# Designing a minibinder for a DUF1569 domain-containing protein

The binder covers a largely hydrophobic surface on a DUF1569 domain-containing protein from Bacteroidota: a helical stretch rich in aromatic side chains and the proline-bearing loop that follows it.

Target sequence: MKHSIFEPNVKPLLFDRVDRLTADTKGKWGKLTATQMIRHLSEANRLAFAEKPLPDRSSFLTRTLFKWMFLSNIKPPGREKGKVQTFPEVDVVQLGLALEELEMEKARYKATVEHMIDAPSLQPTHTLFGKMSRNDWGHLAYAHADYHLTQFGL

Starting binder, 93 residues: QDFDLSEIGLDFIEAGIKYLAKKYGKEKAIDILVKIMRNGAEENIDDYMKSQGIDPKKVKDPEKAKKEAKKDAKYTFKRLKKKLKKHFLEEDQ

Folding the sequences together gives this model.
Amino acid sequence: MKHSIFEPNVKPLLFDRVDRLTADTKGKWGKLTATQMIRHLSEANRLAFAEKPLPDRSSFLTRTLFKWMFLSNIKPPGREKGKVQTFPEVDVVQLGLALEELEMEKARYKATVEHMIDAPSLQPTHTLFGKMSRNDWGHLAYAHADYHLTQFGL
Amino acid sequence: QDFDLSEIGLDFIEAGIKYLAKKYGKEKAIDILVKIMRNGAEENIDDYMKSQGIDPKKVKDPEKAKKEAKKDAKYTFKRLKKKLKKHFLEEDQ
Repeated sequence: MKHSIFEPNVKPLLFDRVDRLTADTKGKWGKLTATQMIRHLSEANRLAFAEKPLPDRSSFLTRTLFKWMFLSNIKPPGREKGKVQTFPEVDVVQLGLALEELEMEKARYKATVEHMIDAPSLQPTHTLFGKMSRNDWGHLAYAHADYHLTQFGL
Repeated sequence: QDFDLSEIGLDFIEAGIKYLAKKYGKEKAIDILVKIMRNGAEENIDDYMKSQGIDPKKVKDPEKAKKEAKKDAKYTFKRLKKKLKKHFLEEDQ
């Protein structure tokens, strides 16, 4: 279902789902550990308040059809879920990021959500989706978190 | 120039069709999805032109080229709709 992290009831429900994650929770698909997954969500949210935009990797399809699908929280079929690739600037493994303990990484993630809510403005572009309003970022941050929490059974 | 179904992320197209089909049925869902894509191409005509191998910065008459690209987009998405109907309706037991 389509939601935004800027809706008043959404943040508490999303954070409750995050709180249920344990270090031993396994993804239903993909190779991410629980701690890697939460850090990945944090790094993706940080793009919304990054100083410099990422390189433009968009096409008319990613700016339109794929943007509409992702912001509407439309998920690919189960057999294709493990084939979704992330881009390098938010790939925790490729970046070589040193992970903290899971509870610290949860706190980091929650802080990125709070930062997006409190920020007076957000990045005006996304590397795949082109022009981004504040509302677009709110929907994307929800949909991305919902995808990965669902990946982990939450 | 036609789009290859593998290039446009068949998984995501299938998900969009399933989402829309809950209300409209599968055939109309395909029609609606293709219209979303065509409208997007027309609203982002420079990006559409690049996807067709045309650099919008190198054309002599940019307004004429955009008008022709919008006309071309009509045919491109009509053919895509036919391909999607063949793929998703003929394979739907």

Every structure and effect on binding here comes from computation rather than experiment. Each variant is built on and compared with the working design, the best so far. Target residues are always marked as such; all others are the binder's.

## 1. A15Q

What happens when a small alanine in helix 1 becomes glutamine?

A15Q is predicted to be harmless, but brings no gain and is not kept. Both side chains rest against target P77, so the extra length and polarity seem to add little.

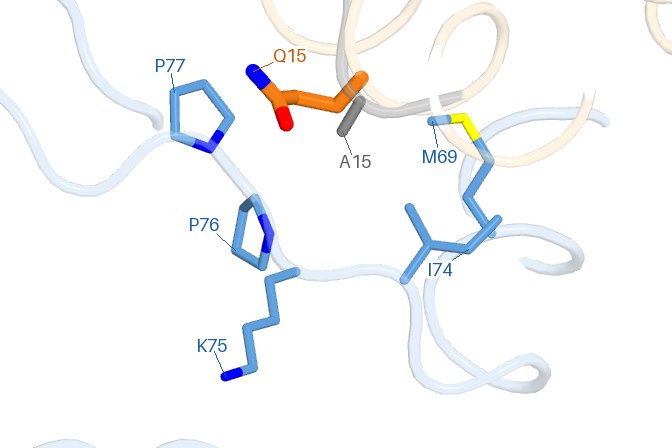
A15Q near target M69, I74, K75, P76 and P77, with the old side chain gray, the new one orange and target residues blue. Each close-up shows one of several predicted models, with close polar atoms joined by dashes; a bond that most other predictions lack is treated as absent in the text.

## 2. Y19L

Can leucine stand in for a tyrosine in helix 1?

The Y19L variant is expected to be a weaker binder, so tyrosine stays. Its ring lies against target W68 and I74, which the smaller leucine may struggle to span. The variant cannot be placed reliably on the target, leaving that explanation uncertain.

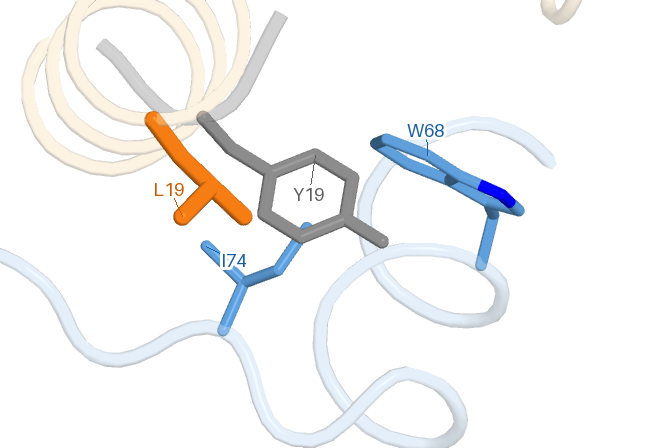
Y19L with target W68 and I74.

## 3. I45A

What comes of trimming an isoleucine in helix 3 to alanine?

Predicted affinity rises, and I45A enters the working design. Neither residue touches the target consistently, so direct contacts do not explain the gain. The binder settles into a different position, suggesting an indirect effect.

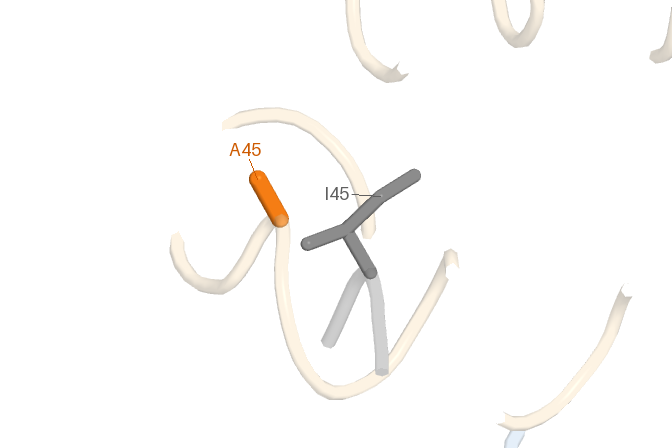
I45A, with no target residue close enough to draw.

## 4. D2I

How does isoleucine fare in place of an aspartate in the N-terminal loop?

D2I is expected to reduce affinity and is dropped. Aspartate has no lasting partner on the target, whereas isoleucine reaches target F60. However, Y48 loses its own contact with that ring, apparently a poor trade.

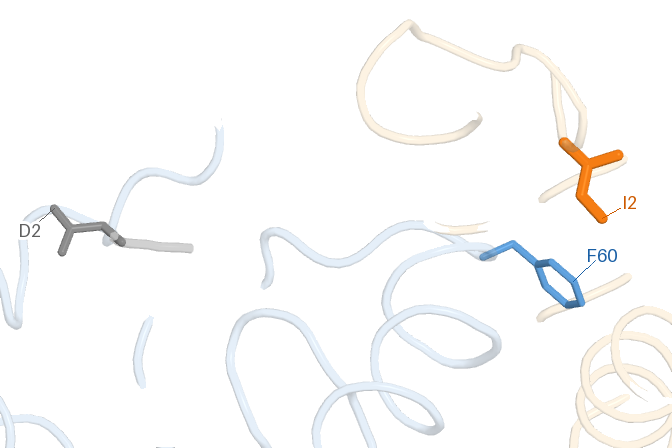
D2I beside target F60, with the old binder laid onto the new pose.

## 5. D2Y

What if the same aspartate becomes tyrosine?

By the model, the D2Y variant is far less likely to bind, so D2 remains. Tyrosine only grazes target Q85, and Y48 again parts from target F60. Both swaps here replace a negative charge with bulk, which may unsettle the binder around that target ring.

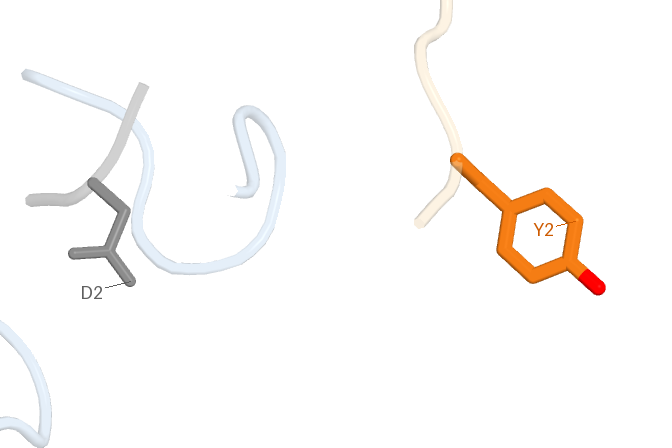
D2Y, with the old binder laid onto the new pose and no target residue near enough to draw.

## 6. D47A

What follows when an aspartate in helix 3 is cut back to alanine?

D47A is expected to enhance affinity greatly and is carried forward. The aspartate forms a salt bridge with target R63, while alanine sits against target F60. As the binder repositions, N44 meets target R63 and hydrogen-bonds to it, and S51 slips off target F60.

A small nonpolar group probably suits the edge of this aromatic ring better than a charge does. The salt bridge may be dispensable because the arginine finds another polar partner.

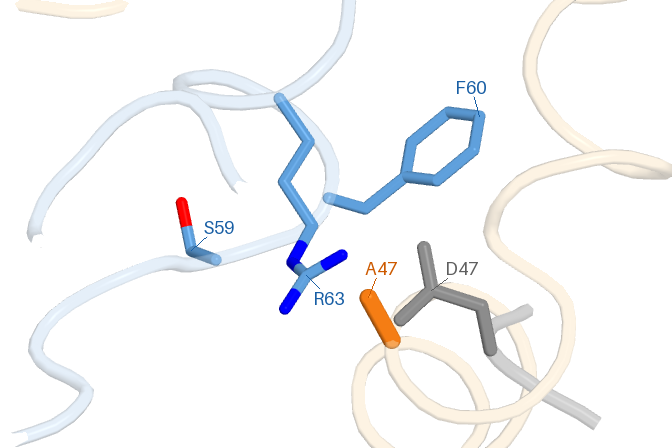
D47A with target S59, F60 and R63.

## 7. M37Y

How does tyrosine compare with methionine in helix 2?

Predicted affinity falls sharply with M37Y, which is discarded. Methionine only brushes target F60, L61, T64 and L65. Tyrosine presses against target F60, L61 and L65, but F3 loses its hold on target F60. The rigid ring may crowd a space that a flexible chain fits comfortably.

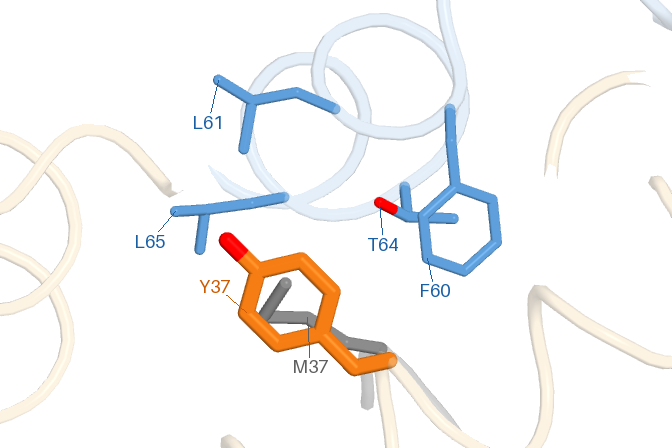
M37Y among target F60, L61, T64 and L65.

## 8. Y48Q

What does exchanging a helix 3 tyrosine for glutamine do?

Y48Q is predicted to be harmful and is not adopted. Glutamine fails to keep tyrosine's contact with target F60. A41 and A47 also leave that ring, and N44 loses its hydrogen bond to target R63.

New contacts appear: M37 meets target T64, E43 forms a salt bridge with target K67, and N44 hydrogen-bonds to the backbone of target K131. They apparently cannot replace the hydrophobic cluster around target F60.

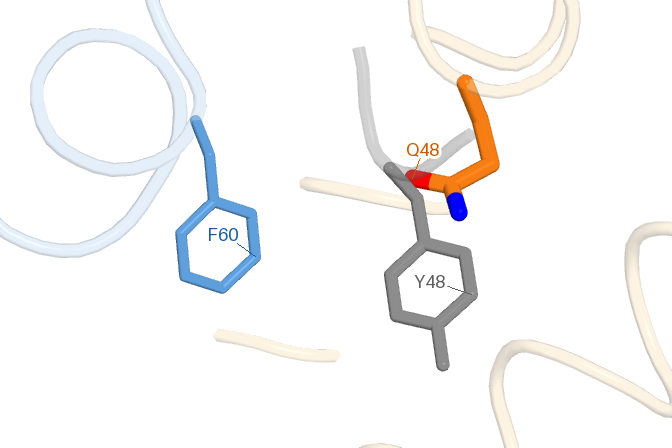
Y48Q beside target F60.

## 9. G16R

What happens when a glycine in helix 1 becomes arginine?

G16R is expected to make a much weaker binder, so glycine stays. Glycine lies just within reach of target W68 and M69. Arginine contacts target M69 and P77 and forms a salt bridge with target E80, but the binder moves. I32 gains target W68, while F12 loses target M69 and P77. Having no side chain here probably lets the helix sit close.

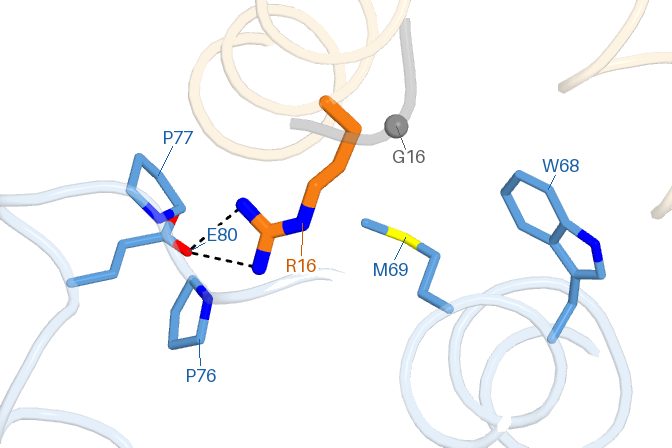
G16R with target W68, M69, P76, P77 and E80.

## 10. F12Y+M37L+Q52R+H87K

What is the joint effect of one swap in each helix?

F12Y+M37L+Q52R+H87K is predicted to be helpful, and all four swaps join the working design. Y12 keeps phenylalanine's contacts with target F66, M69 and P77, adds target L65 and P76, and gives up target F70. L37 skims the same residues as methionine, and positions 52 and 87 have no persistent target contact before or after. This variant alone cannot assign the credit.

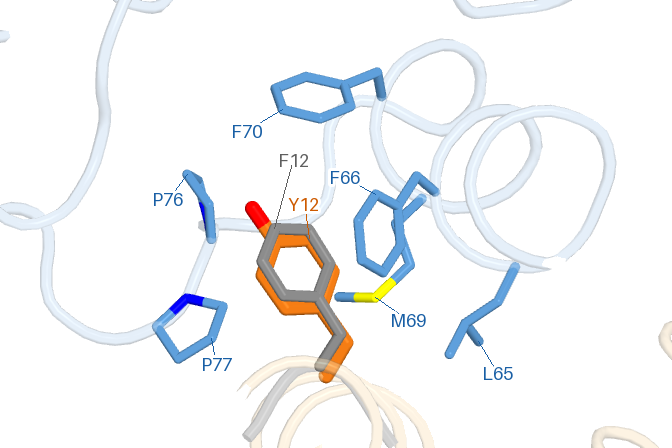
F12Y with target L65, F66, M69, F70, P76 and P77.

## 11. Y12F

Does returning position 12 alone to phenylalanine matter?

Predicted affinity is about unchanged by Y12F, and the working design keeps tyrosine. Both rings touch target L65, F66, M69 and P77, with phenylalanine reaching target F70 and V84 in place of target P76. The hydroxyl seems unimportant, which suggests that the previous gain owes more to one or more of the other three swaps.

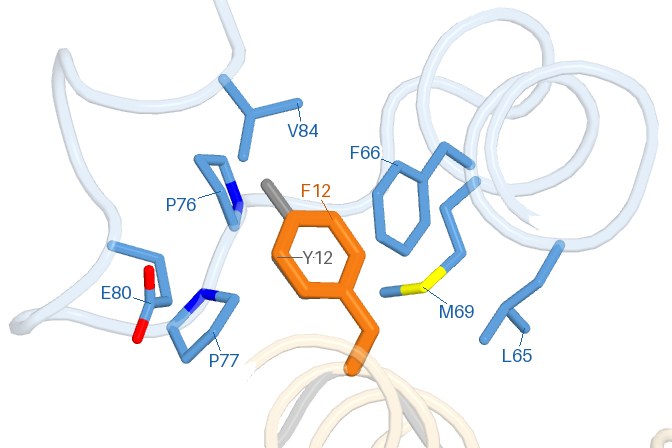
Y12F with target L65, F66, M69, P76, P77, E80 and V84.

## 12. F3I+L5N+Y12H+S51F

How do two swaps in the N-terminal loop fare alongside swaps in helices 1 and 3?

F3I+L5N+Y12H+S51F is expected to reduce affinity, and none of it is kept. Position 3 lets go of target F60 and L61, and position 5 loses its faint touch on target L61. H12 retains tyrosine's partners except target P76, while F51 engages target F60 and L61 where serine only grazed the former. The losses may outweigh this addition, but no swap can be singled out.

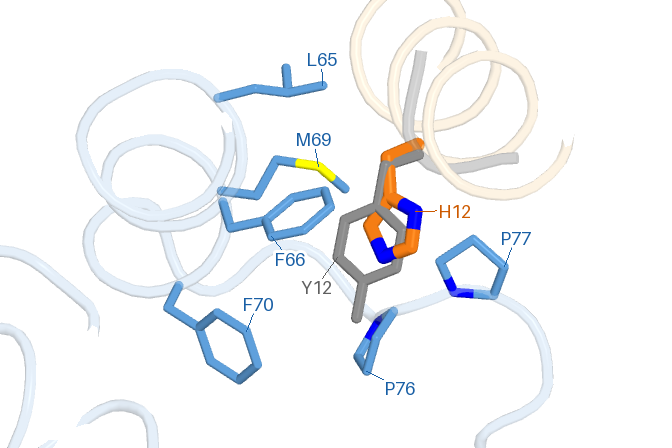
Y12H with target L65, F66, M69, F70, P76 and P77.

## 13. L33I

What if a leucine in helix 2 becomes its isomer, isoleucine?

L33I is predicted to be neutral, so leucine remains. Isoleucine keeps the contact with target W68 and adds target L65, while Y12 picks up target F70. Either branched hydrophobic side chain appears adequate.

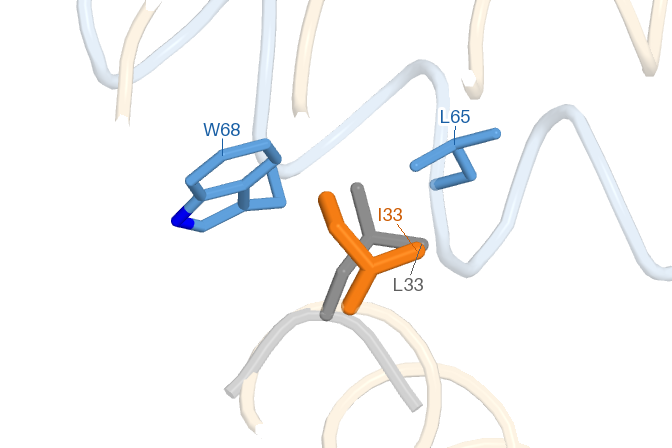
L33I with target L65 and W68.

## 14. Y19I

How does isoleucine do in place of the tyrosine at position 19?

With Y19I the design is less likely to bind, by the model, and the swap is set aside. Tyrosine leans on target I74, whereas isoleucine meets target M69. Elsewhere in helix 1, I8 loses target F66, D11 loses target P77 and Y12 loses target L65. Together with Y19L, this suggests that tyrosine's reach or flat ring helps seat the helix.

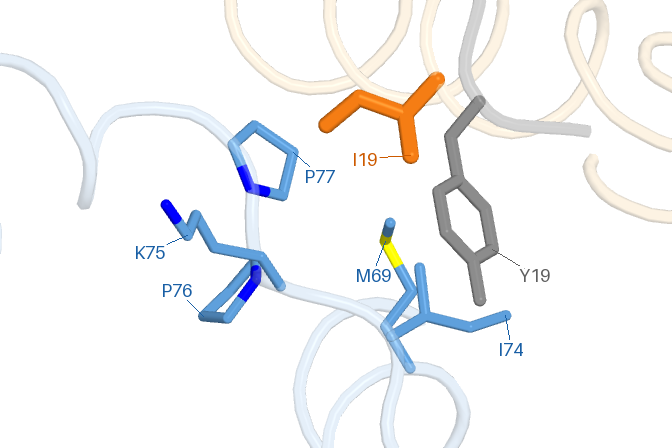
Y19I near target M69, I74, K75, P76 and P77, with the old binder laid onto the new pose.

## 15. Y48Q

What does glutamine at position 48 do in the present working design?

Predicted affinity falls steeply with Y48Q, and tyrosine is retained. Its firm contact with target F60 gives way to a light touch on target F60 and R63. Again A41 and A47 leave target F60, and N44 loses its hydrogen bond to target R63. The binder moves, bringing Y19 against target W68 and L37 against target T64 and L65. The repeated losses suggest that Y48 holds its neighbors in place.

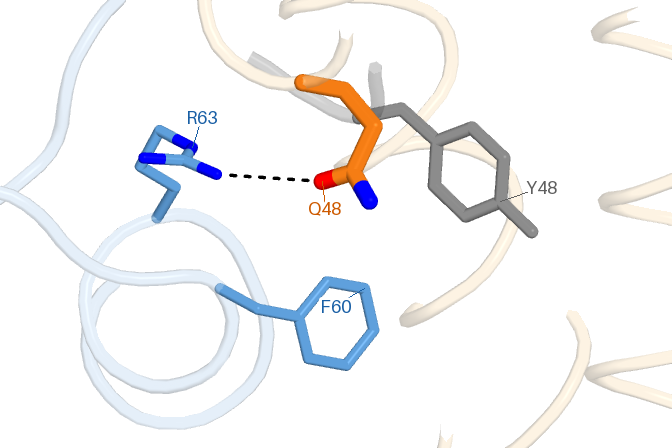
Y48Q near target F60 and R63, with the old binder laid onto the new pose.

## The resulting design

The best design carries F12Y+M37L+I45A+D47A+Q52R+H87K. It is expected to be a much stronger binder than the starting design, and its interface is predicted with confidence.

Final sequence: QDFDLSEIGLDYIEAGIKYLAKKYGKEKAIDILVKILRNGAEENADAYMKSRGIDPKKVKDPEKAKKEAKKDAKYTFKRLKKKLKKKFLEEDQ

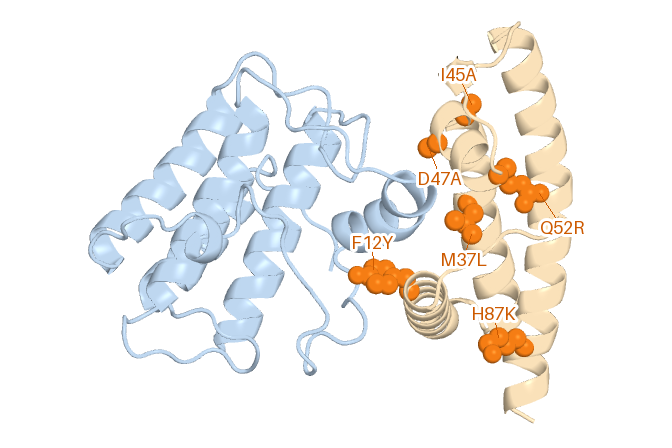
The final complex, with the target pale blue, the binder pale orange and side chains that differ from the start as orange spheres.

## What this target wants from a binder

The predictions favor a hydrophobic cluster around target F60, built from F3, A41, A47, Y48 and F77. They prefer tyrosine to glutamine at 48 and alanine to aspartate at 47, with N44 supplying a hydrogen bond to target R63. Alanine is also favored at 45, away from direct contact.

Along helix 1, the model accepts either tyrosine or phenylalanine at 12, facing target L65, F66, M69 and P77. At 19, beside target I74, it prefers tyrosine to leucine or isoleucine. Aliphatic side chains cover much of the rest: I8 meets target F66, I13 meets target L65, and L20, L33 and I36 surround target W68.

The predictions argue against arginine in place of G16, tyrosine at 37 and large hydrophobic replacements for D2. They disfavor swaps that gain a new contact, even a salt bridge, at the cost of pulling an established aromatic side chain away from its partners on the target.